# Mutating a nanobody against a barstar domain

The nanobody covers a helix and the neighbouring β-strands of an Actinomycetes protein containing a barstar (barnase inhibitor) domain. This surface offers aliphatic side chains, a rim of charged residues and a strand edge open to backbone hydrogen bonds.

Target: MSGPRGRVEVVGEGDLLEAVEAADGGDVRVYSISTAGRSDRRGFFDAVRESLPLDPPLAGSRSWDALADSLWGGINSLGGPSVLIIWRGSAGFRELSPDEYGMACDVLNDVAESLGDPAATAGDPKNVTVFIVQD

Starting nanobody: QVQLQESGGGLEQPGGSLRLSCATSGVSGGFLPMGWYRQAPGKQRELVATFLSEPGPIYADFVEGRFTISRDNAKNTVYLQMNGLRPEDTAVYYCHALLIDSEDNLATSYWGQGTQVTVSS

Backbone model:
């Protein structure tokens, strides 16, 4: 079963704070999503719509490609070189829908890696990191 | 303009106690954690304690239960109660706050000027 890797990491609260501190001196935008009380794909898509920048807006909950495209567009349009996404309350989703949890992690990683690629971003890459806070 | 002001440092004997205070001004909300870092001469700055309402305060391992961080939200002030002081606690102690703007999510770190703690036998 695939899980967090690359730019998607599982961390404790102390590691999270150290990572944000290490980015001091550069502009970092911090977003939080919560899937607490939500255990499936729709719940994850709802969490993303509620809290993350999306361009174009994301209407459905069926297409991981649509989510990836909207999130990439939303983050790419932000100013500044760095974005941190903090994901809380992931345990229920991981335990009850592990295949879709794996897809969510893969999509987040793929978007983050693409946003870090100068070729994909016309020379304006961003350092995007996703921290899954250990429950 | 956000400002952090530390106070309460000083000279103590091993086993003694000090209480550090960090008052904030220029902000009415949007803070995430506030905490304490320290820097001894020739060393890198290191986390001592940070206040989180969830899951609760976090302490560096070297604290070993000797320090307690607390917050008075009515006064926008964070405290570090330091007991069982040791010579290796000698450092400048800095208050730190992270502000996340509610409109653009931009995070900004703010640091105080520091307060000296010296523990000598």
């Amino acid at each position: 079963m695939s899980g967090p890797r690359g730019r998607v990491e599982v961390v404790g609260e102390g590691d999270l704070l150290e990572a944000v501190e290490a980015a001091d001196g550069g502009d970092v935008r911090v977003y939080s999503i919560s899937t607490a009380g939500r255990s499936d794909r729709r719940g994850f898509f709802d969490a993303v719509r509620e809290s993350l920048p999306l361009d174009p807006p994301l209407a459905g909950s069926r297409s991981w490609d649509a989510l990836a495209d909207s999130l990439w567009g939303g983050i790419n349009s932000l100013g500044g070189p760095s974005v941190l996404i903090i994901w809380r309350g992931s345990a229920g989703f991981r335990e009850l829908s592990p295949d879709e949890y794996g897809m969510a992690c893969d999509v987040l990683n793929d978007v983050a890696e693409s946003l870090g690629d100068p070729a994909a971003t016309a020379g304006d890459p961003k350092n995007v990191t996703v921290f899954i806070v250990q429950d | 303009q956000v400002q952090l002001q530390e106070s309460g440092g000083g000279l103590e004997q091993p086993g003694g106690s000090l209480r550090l205070s960090c008052a904030t001004s220029g902000v009415s909300g949007g803070f995430l954690p506030m905490g304490w870092y320290r820097q001894a001469p020739g060393k890198q700055r290191e986390l001592v304690a940070t206040f989180l309402s969830e899951p609760g305060p976090i302490y560096a391992d070297f604290v070993e239960g000797r320090f307690t961080i607390s917050r008075d939200n009515a006064k926008n002030t964070v405290y570090l109660q330091m007991n069982g002081l040791r010579p290796e606690d000698t450092a400048v102690y800095y208050c730190h706050a992270l502000l996340i703007d509610s409109e653009d999510n931009l995070a900004t770190s703010y640091w105080g000027q520091g307060t000296q703690v010296t523990v000598s036998s």

Numbering runs sequentially along each chain, without an antibody scheme. Initially, CDR2 lies against target E13, G14 and L17, while CDR3 follows target V28 to Y31 and reaches V20 and D24. Every structure and binding effect here is computed, not measured. Each round mutates the template, the best design so far.

## Round 1: N105A/S109V

Predicted affinity decreases with N105A/S109V. Binder N105 hydrogen-bonds to the backbone of target V30, and binder S109 to target D24. Neither new side chain can hydrogen-bond, a possible cause, though the variant has no reliable pose to inspect.

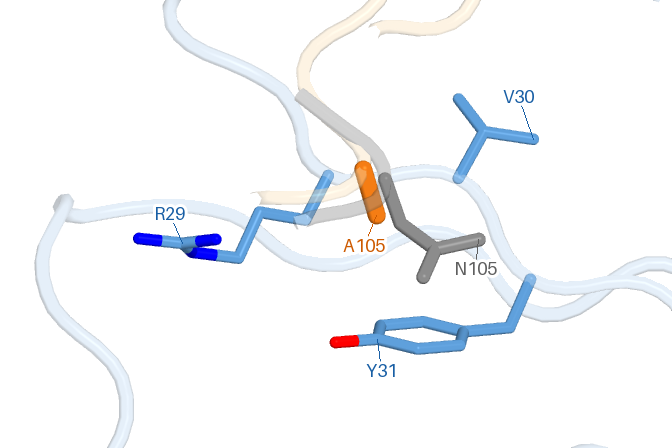
N105A beside target R29, V30 and Y31, with the old side chain gray, the new orange and target residues blue. Each close-up shows one of several predicted models, with close polar atoms joined by dashes; the text goes by what most predictions agree on, which may be fewer bonds.

## Round 2: L98K

L98K is predicted to be beneficial and becomes the template. In CDR3, the leucine touches target V20; lysine keeps that contact, adds E21 and hydrogen-bonds to the A23 backbone. Its hydrocarbon stem and charged tip plausibly suit this boundary between greasy and acidic surface. Binder S53 also gains a bond to target R88, while binder Y37 and A107 lose their contacts with target E21 and V28.

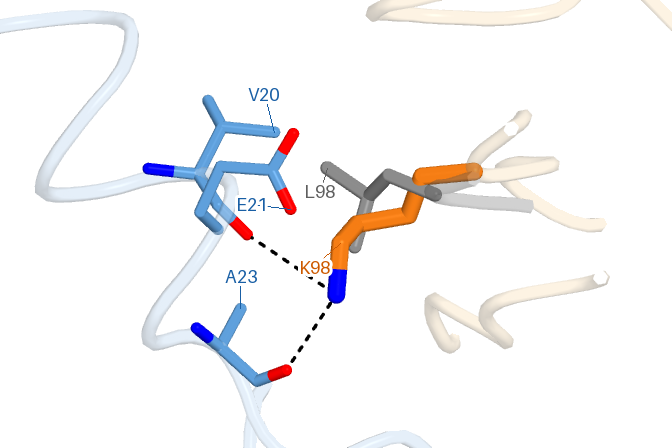
L98K with target V20, E21 and A23.

## Round 3: S53G/D104I/N105Y/T108I

S53G/D104I/N105Y/T108I comes out far behind in the prediction. In the template, S53 bonds to target R88, D104 and N105 hold the target strand, and T108 has no lasting contact. Lost polar interactions may matter, but the variant cannot be placed with confidence.

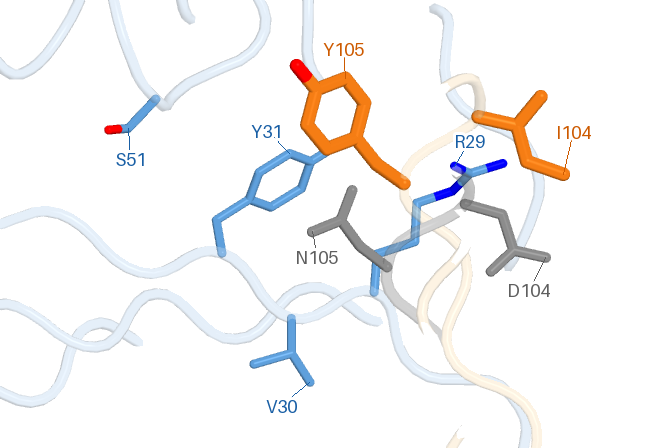
N105Y and D104I with target R29, V30, Y31 and S51.

## Round 4: S28T/P33V/L52I/S53E

With S28T/P33V/L52I/S53E, predicted affinity increases greatly, and all four mutations carry forward. In CDR2, I52 keeps leucine's contacts with target L16 and L17, drops E13 and bonds through its backbone to R88. Binder E53 turns serine's hydrogen bond with R88 into a salt bridge and also bonds to target S32.

In CDR1, V33 touches target L17 as proline does, T28 makes no stable contact, and the unchanged L32 now meets target V20 and V30. Charge pairing and better packing are both plausible contributors, but this round cannot separate them.

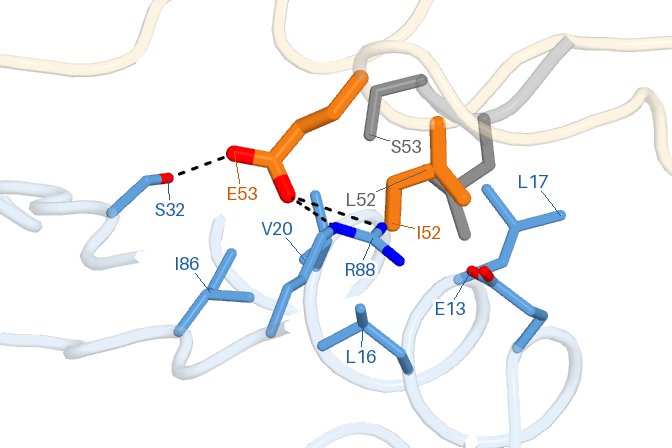
L52I and S53E among target residues including L16, L17, S32 and R88.

## Round 5: D104S/S109W

D104S/S109W is predicted to be very damaging. Template D104 bonds to target R29 through its backbone, which serine could also do, while S109 bonds to target D24. A bulky indole may fit that acidic rim poorly, although no dependable pose confirms it.

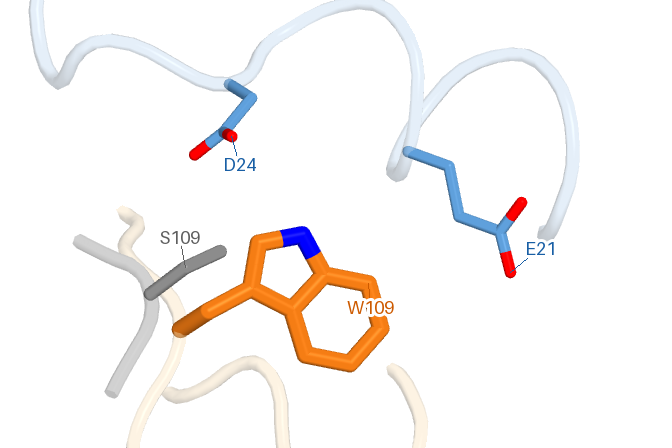
S109W near target E21 and D24.

## Round 6: K98W/N105I

Predicted affinity decreases sharply for K98W/N105I. In the template, K98 forms a salt bridge with target D24 and N105 bonds to the target strand. The hydrophobic replacements can supply neither side-chain interaction, which may be why the binding mode becomes uncertain.

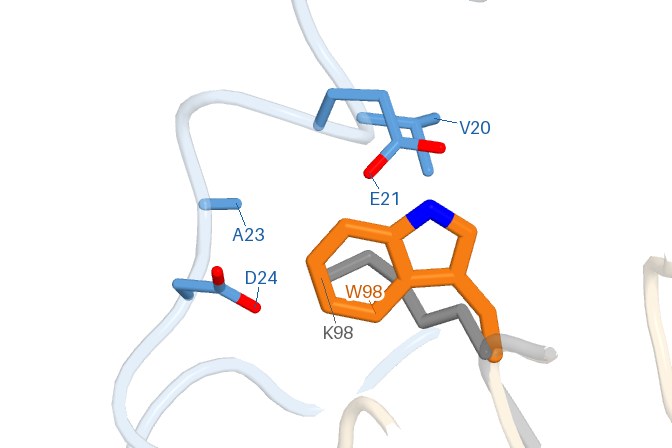
K98W laid onto the template's pose, with target V20, E21, A23 and D24.

## Round 7: L32P/T50V/I52L/L106S

L32P/T50V/I52L/L106S is predicted to be strongly deleterious. Binder L32, T50 and I52 together cover target L16, L17, V20 and V30, while binder L106 rests on target D27 and R29. Proline and serine probably sacrifice packing, but without a trustworthy pose the cause stays open.

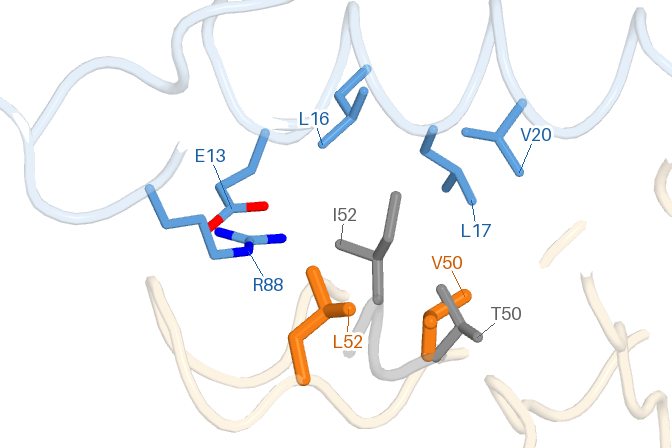
I52L and T50V superposed on the template's pose, with target E13, L16, L17, V20 and R88.

## Round 8: I58V

I58V falls far behind in the prediction. Valine in CDR2 still touches target E13 and L17, as isoleucine does. Nearby, binder I52 and E53 lose hydrogen bonds to target R88 and S32, although binder E54 gains a salt bridge to R88. One missing methyl group may shift the loop, but the contacts hardly explain so large a penalty.

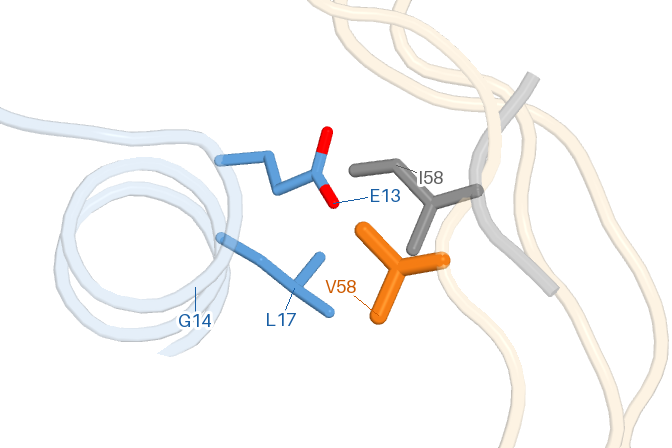
I58V with target E13, G14 and L17.

## Round 9: T50I/I52G

T50I/I52G lowers predicted affinity steeply. Binder I50 adds target E21 to threonine's contact with L17, but G52 only grazes L17 and loses target L16 and R88. Binder P55 also comes away from the target. The extra bulk at 50 apparently cannot make up for an emptied position 52.

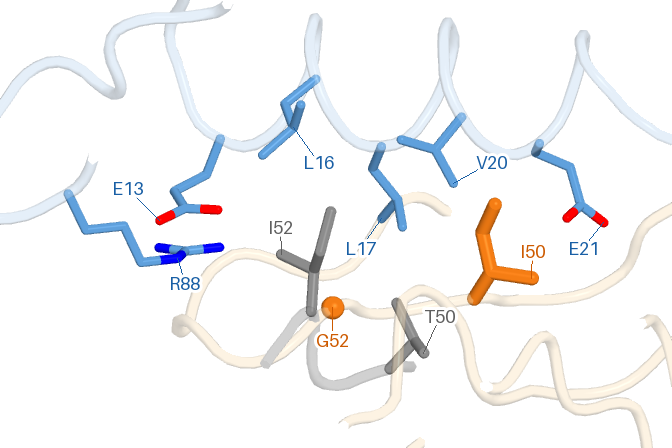
I52G and T50I with target residues including L16, L17, E21 and R88.

## Round 10: D104T/A107L

D104T/A107L is predicted to be advantageous and gives the new template. Both CDR3 positions retain their backbone bonds, 104 to target R29 and 107 to target V28. Leucine additionally reaches target V30, and binder L32 gains target I86. More hydrophobic coverage is a reasonable explanation, though neither mutation is tested alone.

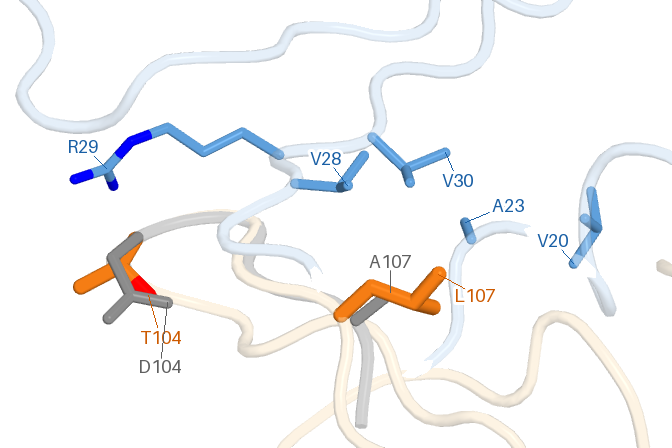
A107L and D104T with target V20, A23, V28, R29 and V30.

## Round 11: L32R/I52K/E53T/L106E

The prediction puts L32R/I52K/E53T/L106E far behind. Binder L32 and I52 sit on aliphatic surface, E53 pairs with target R88, and L106 leans on target R29. No convincing pose emerges; burying two positive charges while removing the arginine's acidic partner is probably costly.

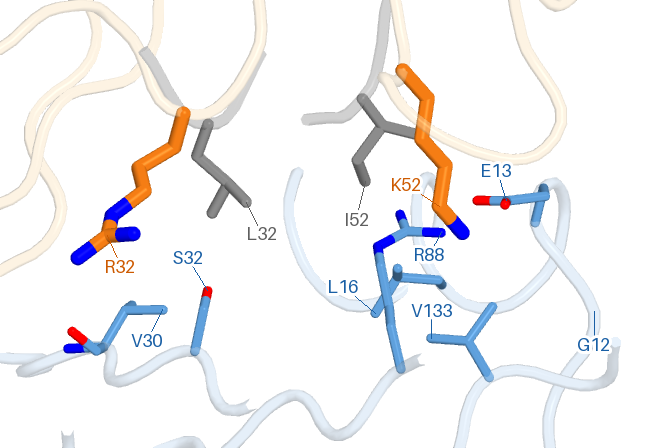
I52K and L32R laid onto the template's pose, near target residues including L16, V30, S32 and R88.

## Round 12: L32F/V33H/I58T/L106I

L32F/V33H/I58T/L106I is predicted to be highly damaging. Binder H33 and I106 preserve contacts with target L17 and R29, but F32 and T58 no longer hold the target. Binder I52 also loses target L17, V20 and its bond to R88, suggesting that the hydrophobic centre loosens.

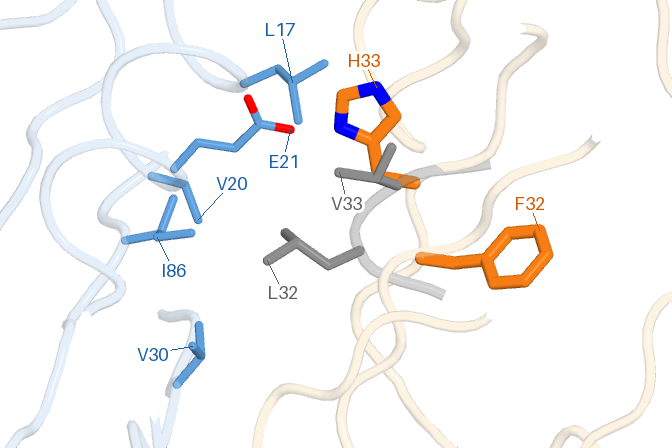
L32F and V33H with target L17, V20, E21, V30 and I86.

## Round 13: I58V

On the present template, I58V again brings a large decrease in predicted affinity. Valine retains target E13 and L17, but binder L32 loses target V30 and binder I52 loses target V20. New salt bridges from binder K98 to target E21 and D24 evidently do not compensate. The effect appears indirect.

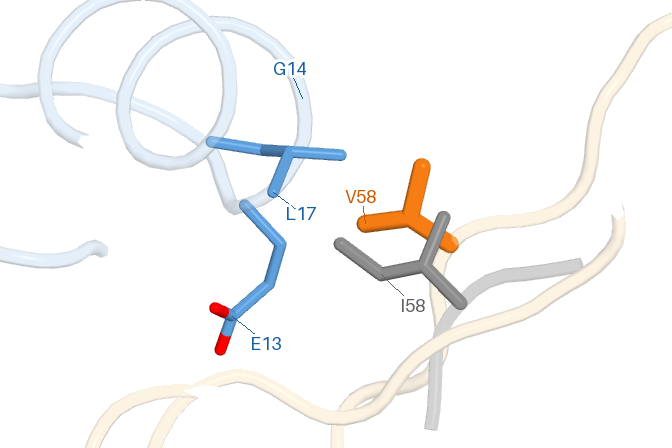
I58V beside target E13, G14 and L17.

## Round 14: I52L

I52L alone is predicted to be severely deleterious. Leucine keeps target L16 and L17 and adds E13, but gives up V20 and the backbone bond to R88. Binder L32 loses target V30 as well. Isoleucine's branching seems to fit better in this setting.

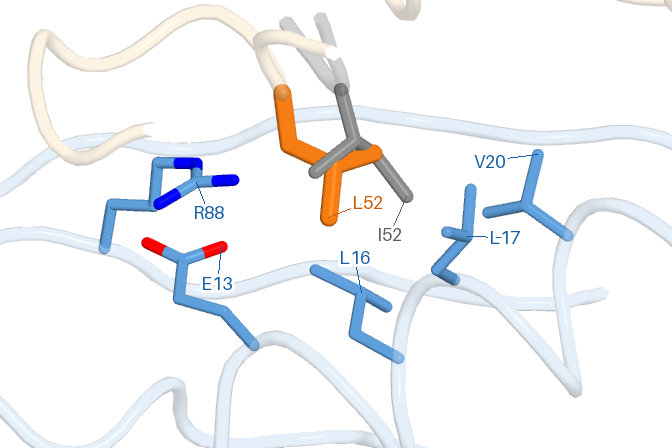
I52L with target E13, L16, L17, V20 and R88.

## Round 15: N105Y

Predicted affinity decreases greatly with N105Y. Tyrosine lies against target R29 and Y31 and keeps the main-chain pairing with V30, but asparagine's additional bond to the V30 backbone disappears. Binder L32, V33 and I52 also lose packing contacts. That side-chain bond may help seat the whole nanobody.

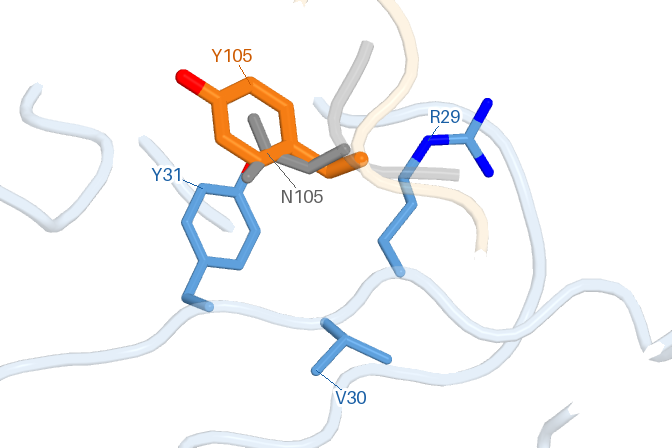
N105Y with target R29, V30 and Y31.

## Round 16: H96I/T104D/L106Y/L107E

H96I/T104D/L106Y/L107E comes out well behind in the prediction, by a large margin. Template H96 bonds to target E21, while the other three residues follow target V28 to V30. Losing that bond and placing a carboxylate beside V30 could both hurt, but the modelled pose is too uncertain to tell.

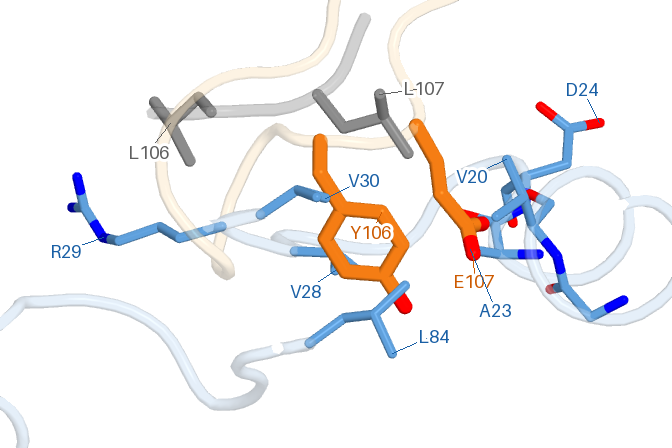
L107E and L106Y superposed on the template's pose, near target residues including V20, V28, R29 and V30.

## Round 17: L32F/I52L

L32F/I52L is predicted to be roughly neutral, so the template stays. Binder F32 covers target V20, V30 and I86 just as leucine does, while L52 keeps target L16 and L17 but loses V20 and R88. Since I52L alone is very costly, phenylalanine appears to compensate, perhaps by filling space that L52 leaves.

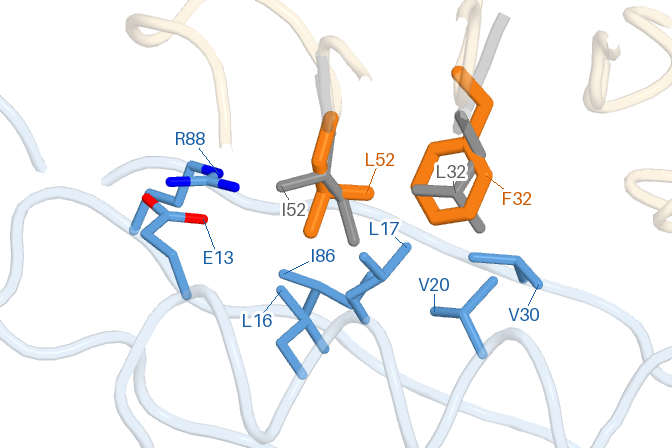
I52L and L32F with target residues including L16, L17, V20, V30 and I86.

## Round 18: I58V/N105R

I58V/N105R is predicted to be deleterious. Binder V58 keeps target E13 but loses L17. Binder R105 preserves both bonds to target V30 and the Y31 contact, and adds R29. The penalty is smaller than for I58V alone, suggesting that arginine, another hydrogen-bond donor, helps in this background.

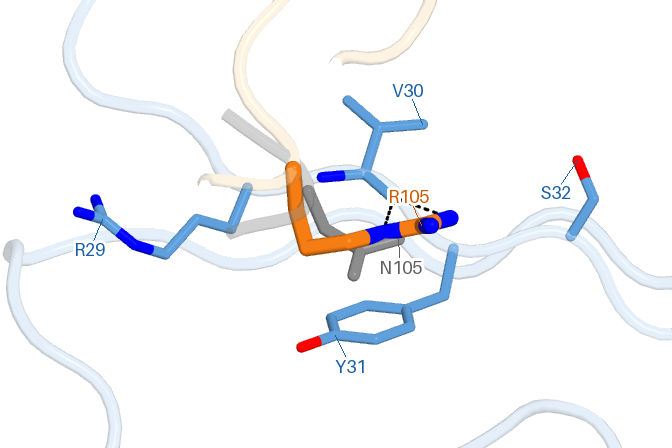
N105R with target R29, V30, Y31 and S32.

## S28T/P33V/L52I/S53E/L98K/D104T/A107L

The best design is the template from round 10, which also carries the mutations of rounds 2 and 4. Its predicted affinity is far above that of the start, and its interface is modelled with confidence.

Final nanobody: QVQLQESGGGLEQPGGSLRLSCATSGVTGGFLVMGWYRQAPGKQRELVATFIEEPGPIYADFVEGRFTISRDNAKNTVYLQMNGLRPEDTAVYYCHAKLIDSETNLLTSYWGQGTQVTVSS

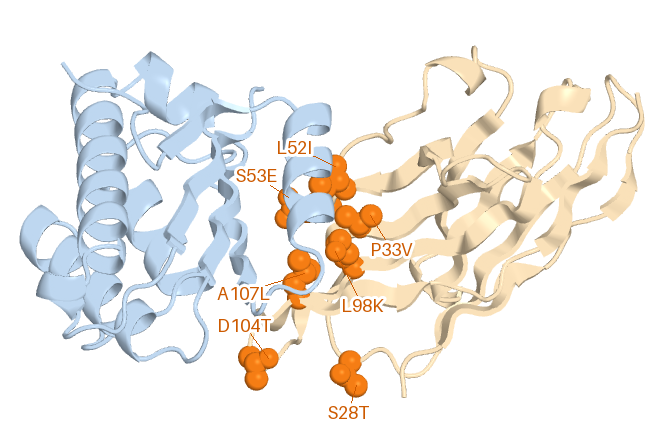
The whole final complex, with the target pale blue, the binder pale orange and side chains that differ from the start as orange spheres.

## What this target wants from a binder

The predictions favor close hydrophobic packing over target L16, L17, V20, V30 and I86, supplied by binder L32, V33, I52, I58, I100 and L107. Shape matters: position 58 prefers isoleucine to valine, and leucine at 52 matches isoleucine only alongside F32.

Along the target strand, they favor backbone bonds from binder positions 104, 105 and 107, plus a side chain at 105, such as asparagine, that bonds to the backbone of target V30. At the rim, they favor binder K98 beside target E21 and D24. Glutamate at binder 53 facing target R88, and a small polar residue at binder 109, also look suitable, though neither is isolated.

The changes to avoid, on these predictions, are charges in the hydrophobic centre, smaller side chains at binder 52 or 58, and hydrophobic replacements for the polar anchors at 98, 105 and 109.